# Minibinder replacements against a bacterial DUF1398 domain-containing protein

This site asks a binder to satisfy two kinds of chemistry at once. The target, a bacterial DUF1398 domain-containing protein, presents aromatic and aliphatic side chains next to loops with exposed backbone and acidic groups. A binder has to cover the nonpolar surface without leaving those polar groups short of hydrogen-bond partners.

Target sequence: MAFTLSAIQQAHQQFTGVDFPKLFKAFKDMGMTYNIVNIQDGTATYVHQSEDDIVTSSVKSNHPVAQKSNKTIVQDVLTRHQQGQTDFETFCDEMAEAGIYKWHIDIQAGTCTYIDLQDQAVISELIPQ

Starting minibinder, 80 residues: MFWFWLFQPPEDYPLYRAFSRAVRAMRRFARGEISREEAERALEEAERVFAELVAAGEMPYMRPIYEALLRRWREALRRR

Predicted complex (target, then binder):
Amino acid sequence: MAFTLSAIQQAHQQFTGVDFPKLFKAFKDMGMTYNIVNIQDGTATYVHQSEDDIVTSSVKSNHPVAQKSNKTIVQDVLTRHQQGQTDFETFCDEMAEAGIYKWHIDIQAGTCTYIDLQDQAVISELIPQ
Amino acid sequence: MFWFWLFQPPEDYPLYRAFSRAVRAMRRFARGEISREEAERALEEAERVFAELVAAGEMPYMRPIYEALLRRWREALRRR
Repeated sequence: MAFTLSAIQQAHQQFTGVDFPKLFKAFKDMGMTYNIVNIQDGTATYVHQSEDDIVTSSVKSNHPVAQKSNKTIVQDVLTRHQQGQTDFETFCDEMAEAGIYKWHIDIQAGTCTYIDLQDQAVISELIPQ
Repeated sequence: MFWFWLFQPPEDYPLYRAFSRAVRAMRRFARGEISREEAERALEEAERVFAELVAAGEMPYMRPIYEALLRRWREALRRR
């Protein structure tokens, strides 16, 4: 499967919110290793095992990212999002207020790590598959 | 939870639009900014779109996740 923006967008259209295991399988089959969502600059970066990164636009938070992170607040933001209390744009705003500017999705490991402005991992979690 | 958990969802996916509207309505209802009836209309739309996709045989993996979300929203309306 080719690692291209078109293939990534098609996988999102077909599987995001519908069949998450198939989304991850499609990303793995492309040779993707990481997906990085940066809400400070509003980008999504797709990293390949050997090819150049693909960078595309995503959601930029409406609030500045707080200089210090708070793990308890980040966990609360995550819990409320997972309970359906926030949409993606609100989730991004709440994460920024909690001090998170990006998260790294490790496609092979199936983990997501939330990172503050000091580039410290604040929370890392397993992605349900 | 999972249509927006880590990624920007596709804007043209009908379930996303209905669920995003329901999320926003439930937040405004909790803040007293809209009536119970207004929040319930958004939830009913999300339930209708969900039911249509289930009837068409869509979302076998995501179905229980969306069902749990709809159940939680109904409970929140009853508590207020």

Every structure and every effect on binding here comes from computation, not measurement. Each step makes a replacement in the working design, the best variant so far, and is compared with it. Residues belong to the binder unless marked as the target's.

## W73->Y

W73->Y, in helix 3, is predicted to be tolerated. The tryptophan only grazes target G84, whereas tyrosine hydrogen-bonds to that residue's backbone. The new bond brings no net gain, perhaps because it merely replaces one to water. W73 stays.

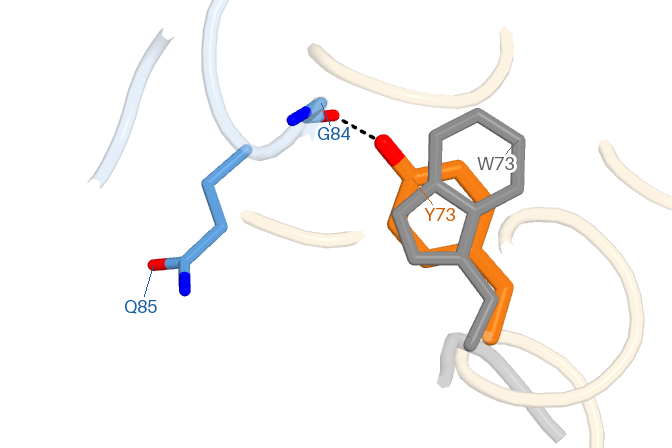
W73->Y near target G84 and Q85, with the old side chain in gray, the new one in orange and target residues in blue. In every panel, a dashed line is a polar contact in that particular model; only those that persist from model to model count as bonds in the text.

## R27->Y

R27->Y, in helix 1, leaves predicted affinity about the same. The arginine forms a salt bridge with target E94 but also lies near the positive charge of target R80. Tyrosine makes no lasting contact, and binder F7 loses touch with target F27. Removing an attraction and a repulsion together may roughly cancel out. R27 is kept.

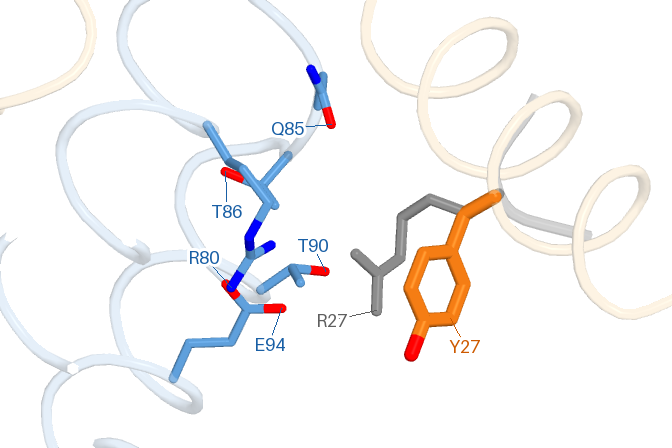
R27->Y beside target R80, T90 and E94.

## Y66->F

The calculation is indifferent to Y66->F in helix 3. The tyrosine rests on target G17 and hydrogen-bonds to its backbone, while phenylalanine, lacking the hydroxyl, hardly reaches it. Target G17 also loses contact with binder M62 and gains it with binder F4. The hydrogen bond appears dispensable, but the replacement is not adopted.

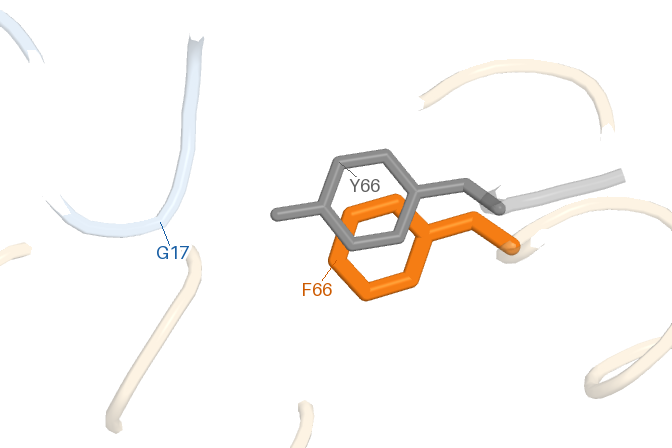
Y66->F next to target G17.

## M59->L

M59->L, in a loop, is predicted to be neutral. Both side chains lie against target V18, and this small nonpolar contact seems equally well served by flexible methionine or branched leucine. M59 remains.

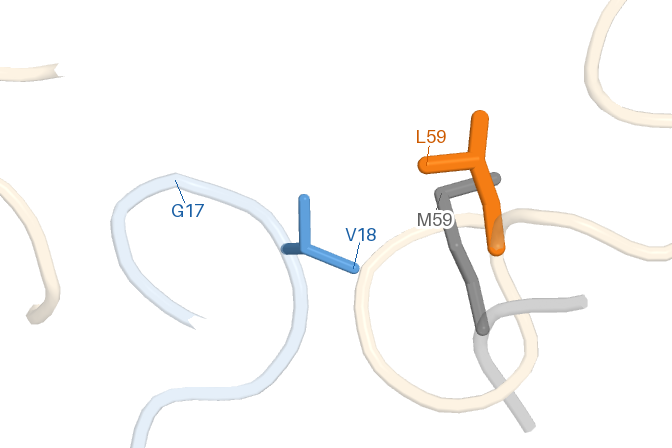
M59->L with target G17 and V18.

## V23->Y

V23->Y, in helix 1, is disfavored by the calculation. The valine sits against target T86 and D87. The variant cannot be placed reliably on the target, so its contacts are uncertain. A large ring may fit poorly where the helix meets this target loop, and V23 is retained.

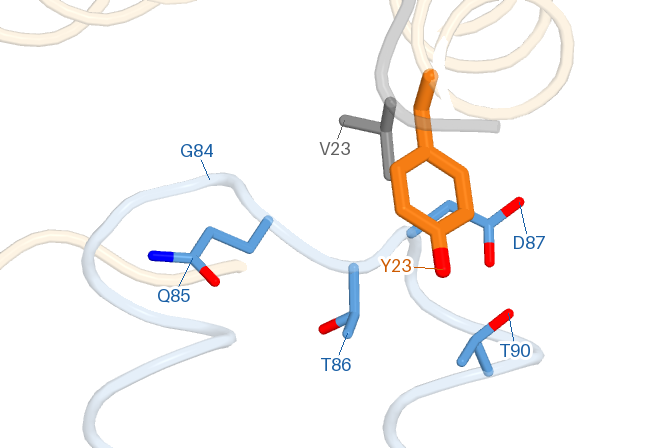
V23->Y near target Q85, T86, D87 and T90.

## F4->S

Predicted affinity holds steady with F4->S, in the N-terminal loop. The phenylalanine has no consistent partner at this stage, and serine only brushes target T16, G17 and F20. Neither appears to contribute much, and the working design keeps F4.

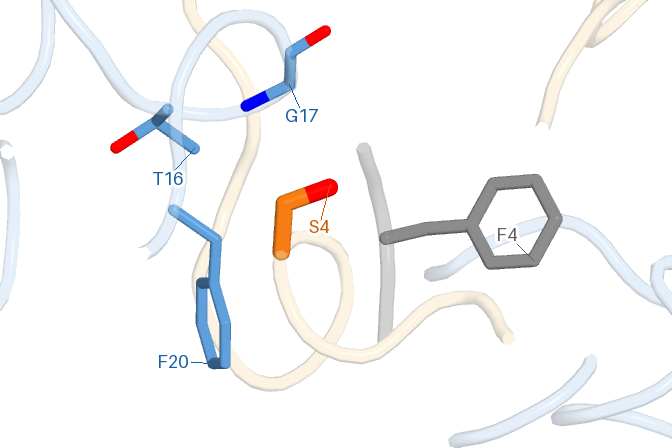
F4->S near target T16, G17 and F20, with the old binder superimposed on the new pose.

## F19->H

F19->H, in helix 1, is predicted to stabilize the complex greatly. The phenylalanine makes no persistent contact, whereas histidine hydrogen-bonds to the backbone of target G84 and packs against target G84 and D87. Binder V23 and L69 both gain contact with target Q85, while target G17 loses its packing with binder M62 and its hydrogen bond with binder Y66.

Histidine keeps a flat ring but adds nitrogens able to pair with exposed backbone, which probably helps seat both helices against this target loop. H19 enters the working design.

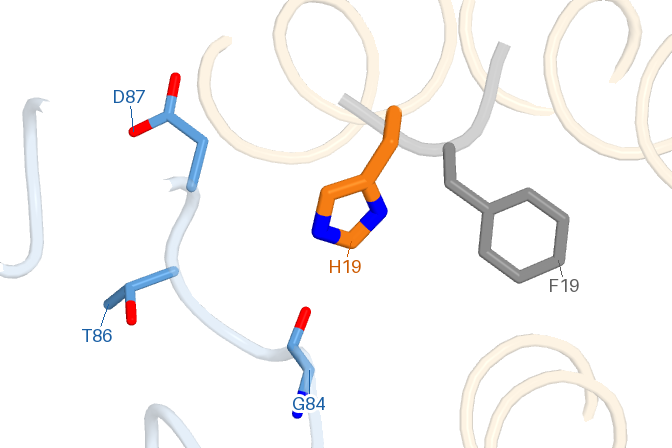
F19->H beside target G84, T86 and D87.

## I65->A

I65->A, in helix 3, is predicted to be tolerated. The isoleucine's glancing contact with target Q82 disappears with the shorter alanine. Elsewhere, binder R72 gains a hydrogen bond to the backbone of target Q83, and binder L69 loses contact with target Q85. The position looks peripheral, and I65 stays.

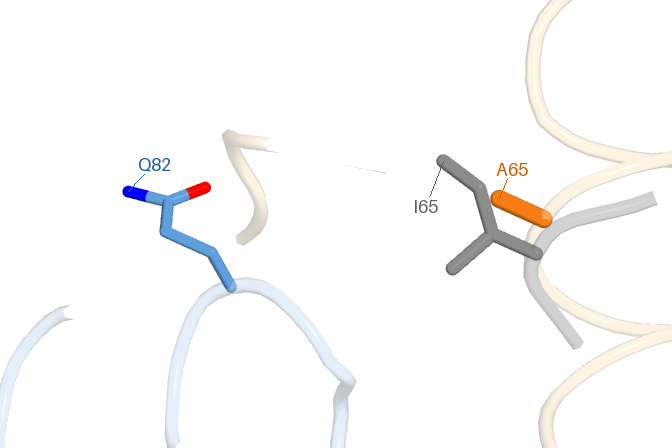
I65->A next to target Q82.

## M1->R

Predicted affinity increases with M1->R at the N-terminus. The methionine leans on target Q82, but arginine has no stable partner, so the contacts do not explain the gain. Longer-range attraction to the target's acidic residues is one possibility. R1 is carried forward.

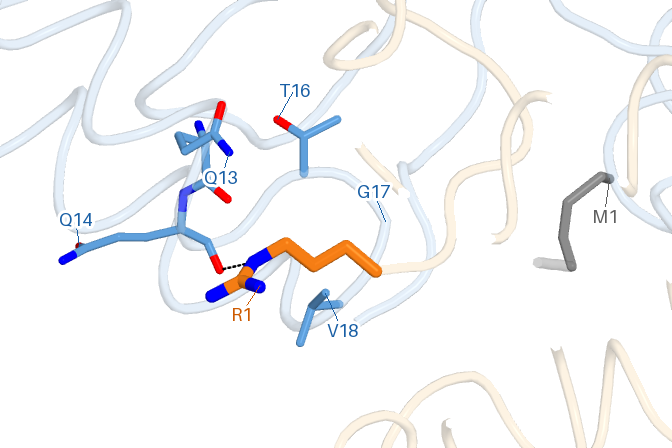
M1->R near target Q13, Q14, T16, G17 and V18, with the old binder superimposed on the new pose.

## F4->N

F4->N is neither favored nor disfavored by the calculation. In the current working design the phenylalanine contacts target Q82, whereas asparagine lies against target F20. As with serine earlier, the result suggests that this loop position does not need an aromatic ring. F4 is left in place.

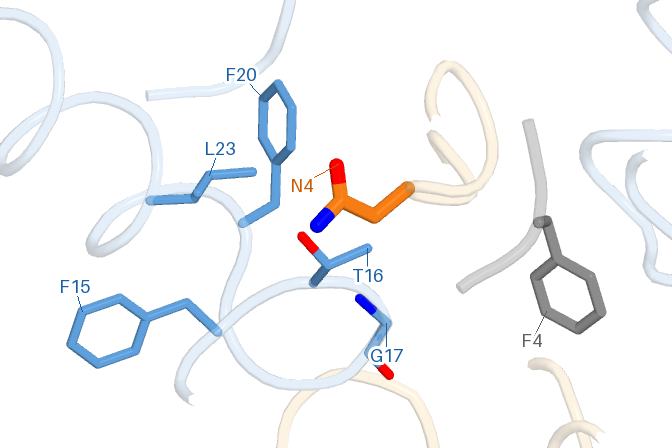
F4->N near target T16, G17, F20 and L23, with the old binder overlaid on the new pose.

## R1->K

R1->K makes little difference to predicted affinity. Unlike the unpaired arginine, lysine forms a salt bridge with target E125, and binder W3 gains packing against target E125, I127 and P128. The added contacts bring no advantage, which would fit the shared positive charge mattering more than a particular pairing. R1 remains.

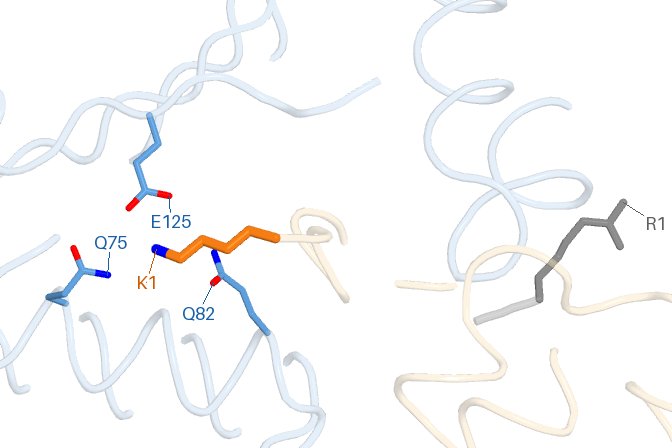
R1->K near target Q75, Q82 and E125, with the old binder overlaid on the new pose.

## L70->F

L70->F, in helix 3, is predicted to be advantageous. Neither side chain keeps in contact with the target, so the interface offers no direct explanation. The larger ring may improve the binder's own packing and so steady the residues that face the target. F70 joins the working design.

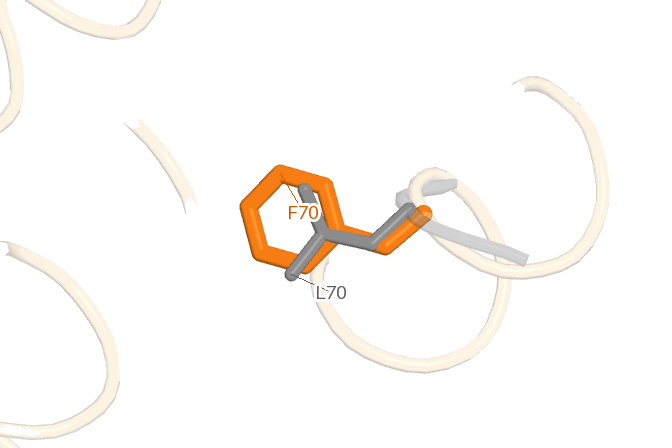
L70->F, with no target residue close enough to be drawn.

## Q8->R

The calculation treats Q8->R, in the N-terminal loop, as neutral. Both side chains lie along target S58, V59 and F88, and arginine adds a hydrogen bond to the backbone of target S58. Binder F4 meanwhile loses contact with target Q82, possibly offsetting any benefit. Q8 is kept.

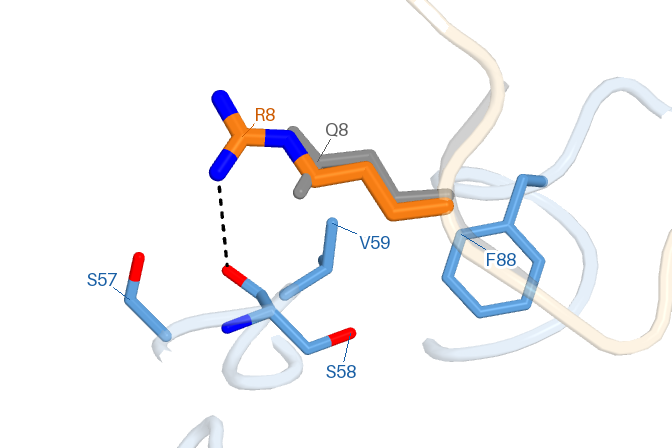
Q8->R beside target S57, S58, V59 and F88.

## F2->W

F2->W, in the same loop, leaves the predicted stability of the complex essentially unchanged. Phenylalanine skims target Q82 and P128, and tryptophan only the former. A larger ring presumably adds little where it finds no surface to bury. F2 stays.

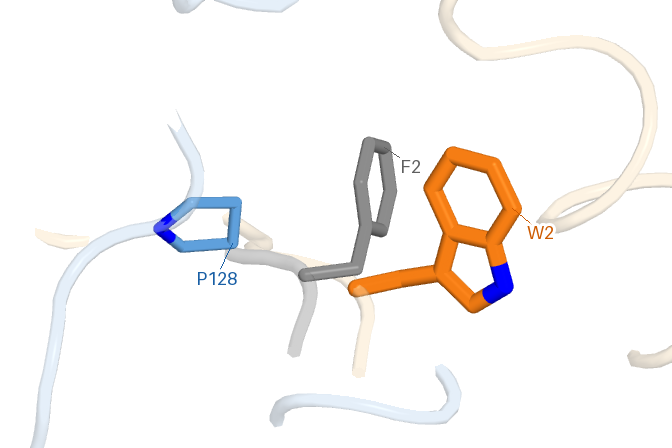
F2->W next to target P128.

## P10->F

P10->F is predicted to destabilize the complex. The loop proline rests on target T16, whereas phenylalanine meets target H12, and binder F4 loses contact with target Q82. Proline restricts backbone motion, so its removal may loosen the loop as well as shift its contacts. P10 is retained.

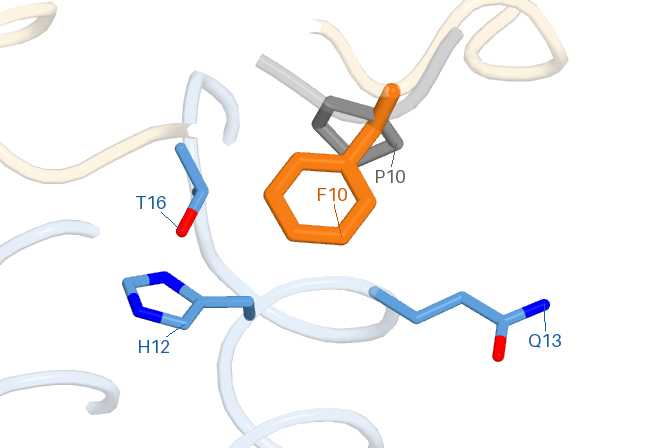
P10->F with target H12, Q13 and T16.

## Y16->H

Y16->H, in helix 1, is predicted to be tolerated. The tyrosine hydrogen-bonds to target E89, while histidine packs against target G17 and bonds to its backbone. Binder F7 gains contact with target V37, but binder W5 and P9 both lose it with target F88. The exchange appears even, and Y16 remains.

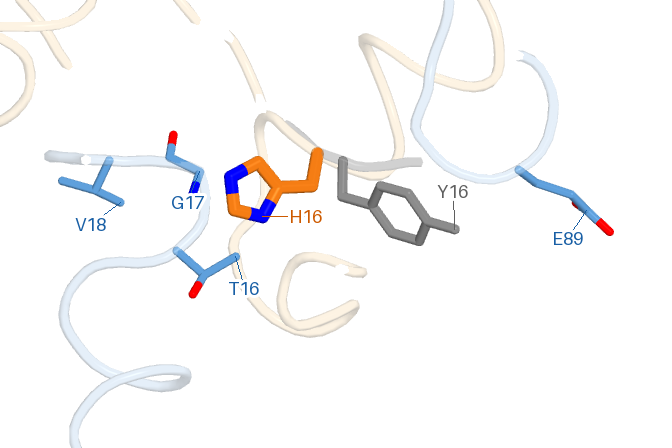
Y16->H near target T16, G17, V18 and E89.

## V23->Y alongside R1, H19 and F70

In the updated working design, V23->Y is predicted to be severely damaging. Valine contacts target Q85 and T86, and tyrosine extends this to target D87 and T90. Binder R27, however, loses its packing with target T90 and its salt bridge with target E94, along with its unfavorable proximity to target R80.

The ring probably crowds a closely fitting spot, in keeping with its earlier result. The loss of R27's contacts is unlikely to be the whole cause, since R27->Y is neutral in the starting design. V23 stays.

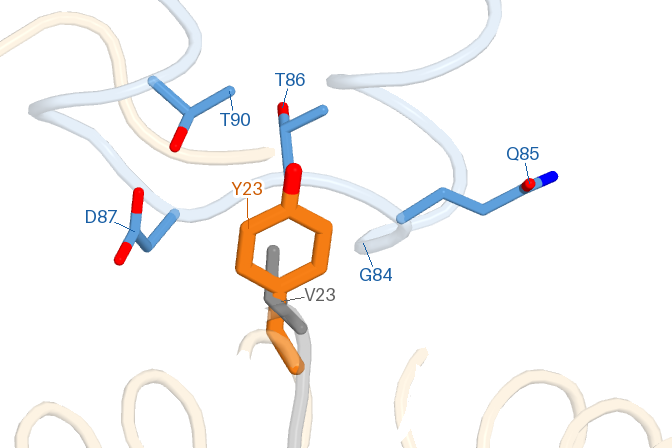
V23->Y beside target Q85, T86, D87 and T90.

## S20->Y

Predicted affinity decreases sharply with S20->Y in helix 1. Serine both touches and hydrogen-bonds to target D87, whereas tyrosine keeps only the packing. Binder H19 gains packing with target G84, but binder F4 and W5 lose contact with target H81 and F88, respectively, and binder R27 is no longer near target R80.

Tyrosine's hydroxyl probably sits too far out to replace serine's, and its bulk may disturb the surrounding interface. The working design keeps S20.

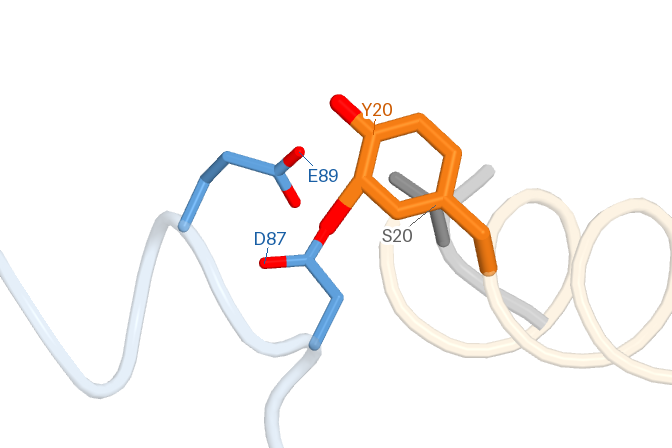
S20->Y next to target D87 and E89.

## F7->T

F7->T, in the N-terminal loop, leaves predicted affinity about level. Phenylalanine nestles among target H12, T16, F20, L23, F27, N35 and I105. Threonine retains only target H12, and binder L6 loses contact with target I105. Giving up so much nonpolar packing would normally be costly, and the contacts do not explain why it is tolerated here. F7 remains.

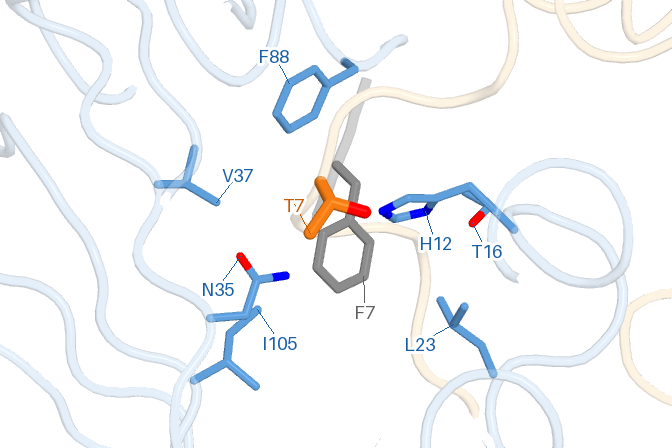
F7->T among target H12, T16, L23, N35 and I105.

## F19->H + M1->R + L70->F

The best design overall carries F19->H + M1->R + L70->F. The calculation strongly favors it over the start, and its interface is modelled with confidence.

Final sequence: RFWFWLFQPPEDYPLYRAHSRAVRAMRRFARGEISREEAERALEEAERVFAELVAAGEMPYMRPIYEALFRRWREALRRR

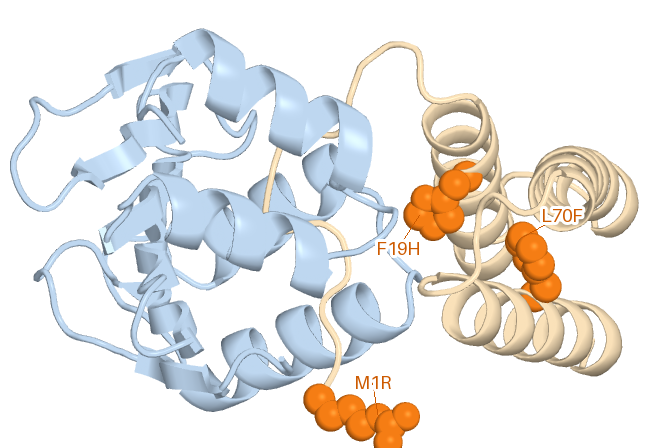
The whole final complex, with the target in pale blue, the binder in pale orange and the side chains that differ from the start as orange spheres.

## What this target wants from a binder

The predictions favor a close, partly polar fit between helix 1 and the target loop from G84 to D87. That means histidine rather than phenylalanine at binder position 19 to bond with the backbone of target G84, a small hydrogen-bonding serine at 20 for target D87, and a compact valine at 23 against target Q85 and T86. Binder R24 and R27 add salt bridges to target D87 and E94, though the first is untested and the second appears replaceable.

The N-terminal loop covers much of the target's nonpolar surface, with backbone hydrogen bonds from binder W5 and L6 to target H81 and W103. The calculation accepts the individual replacements tried at positions 2, 4, 7 and 8 but prefers proline to phenylalanine at 10. It also favors a positive side chain at position 1 and phenylalanine at 70, although direct contacts account for neither preference.

Above all, the predictions argue against bulky rings such as tyrosine at positions 20 and 23, even where the larger side chain touches more of the target.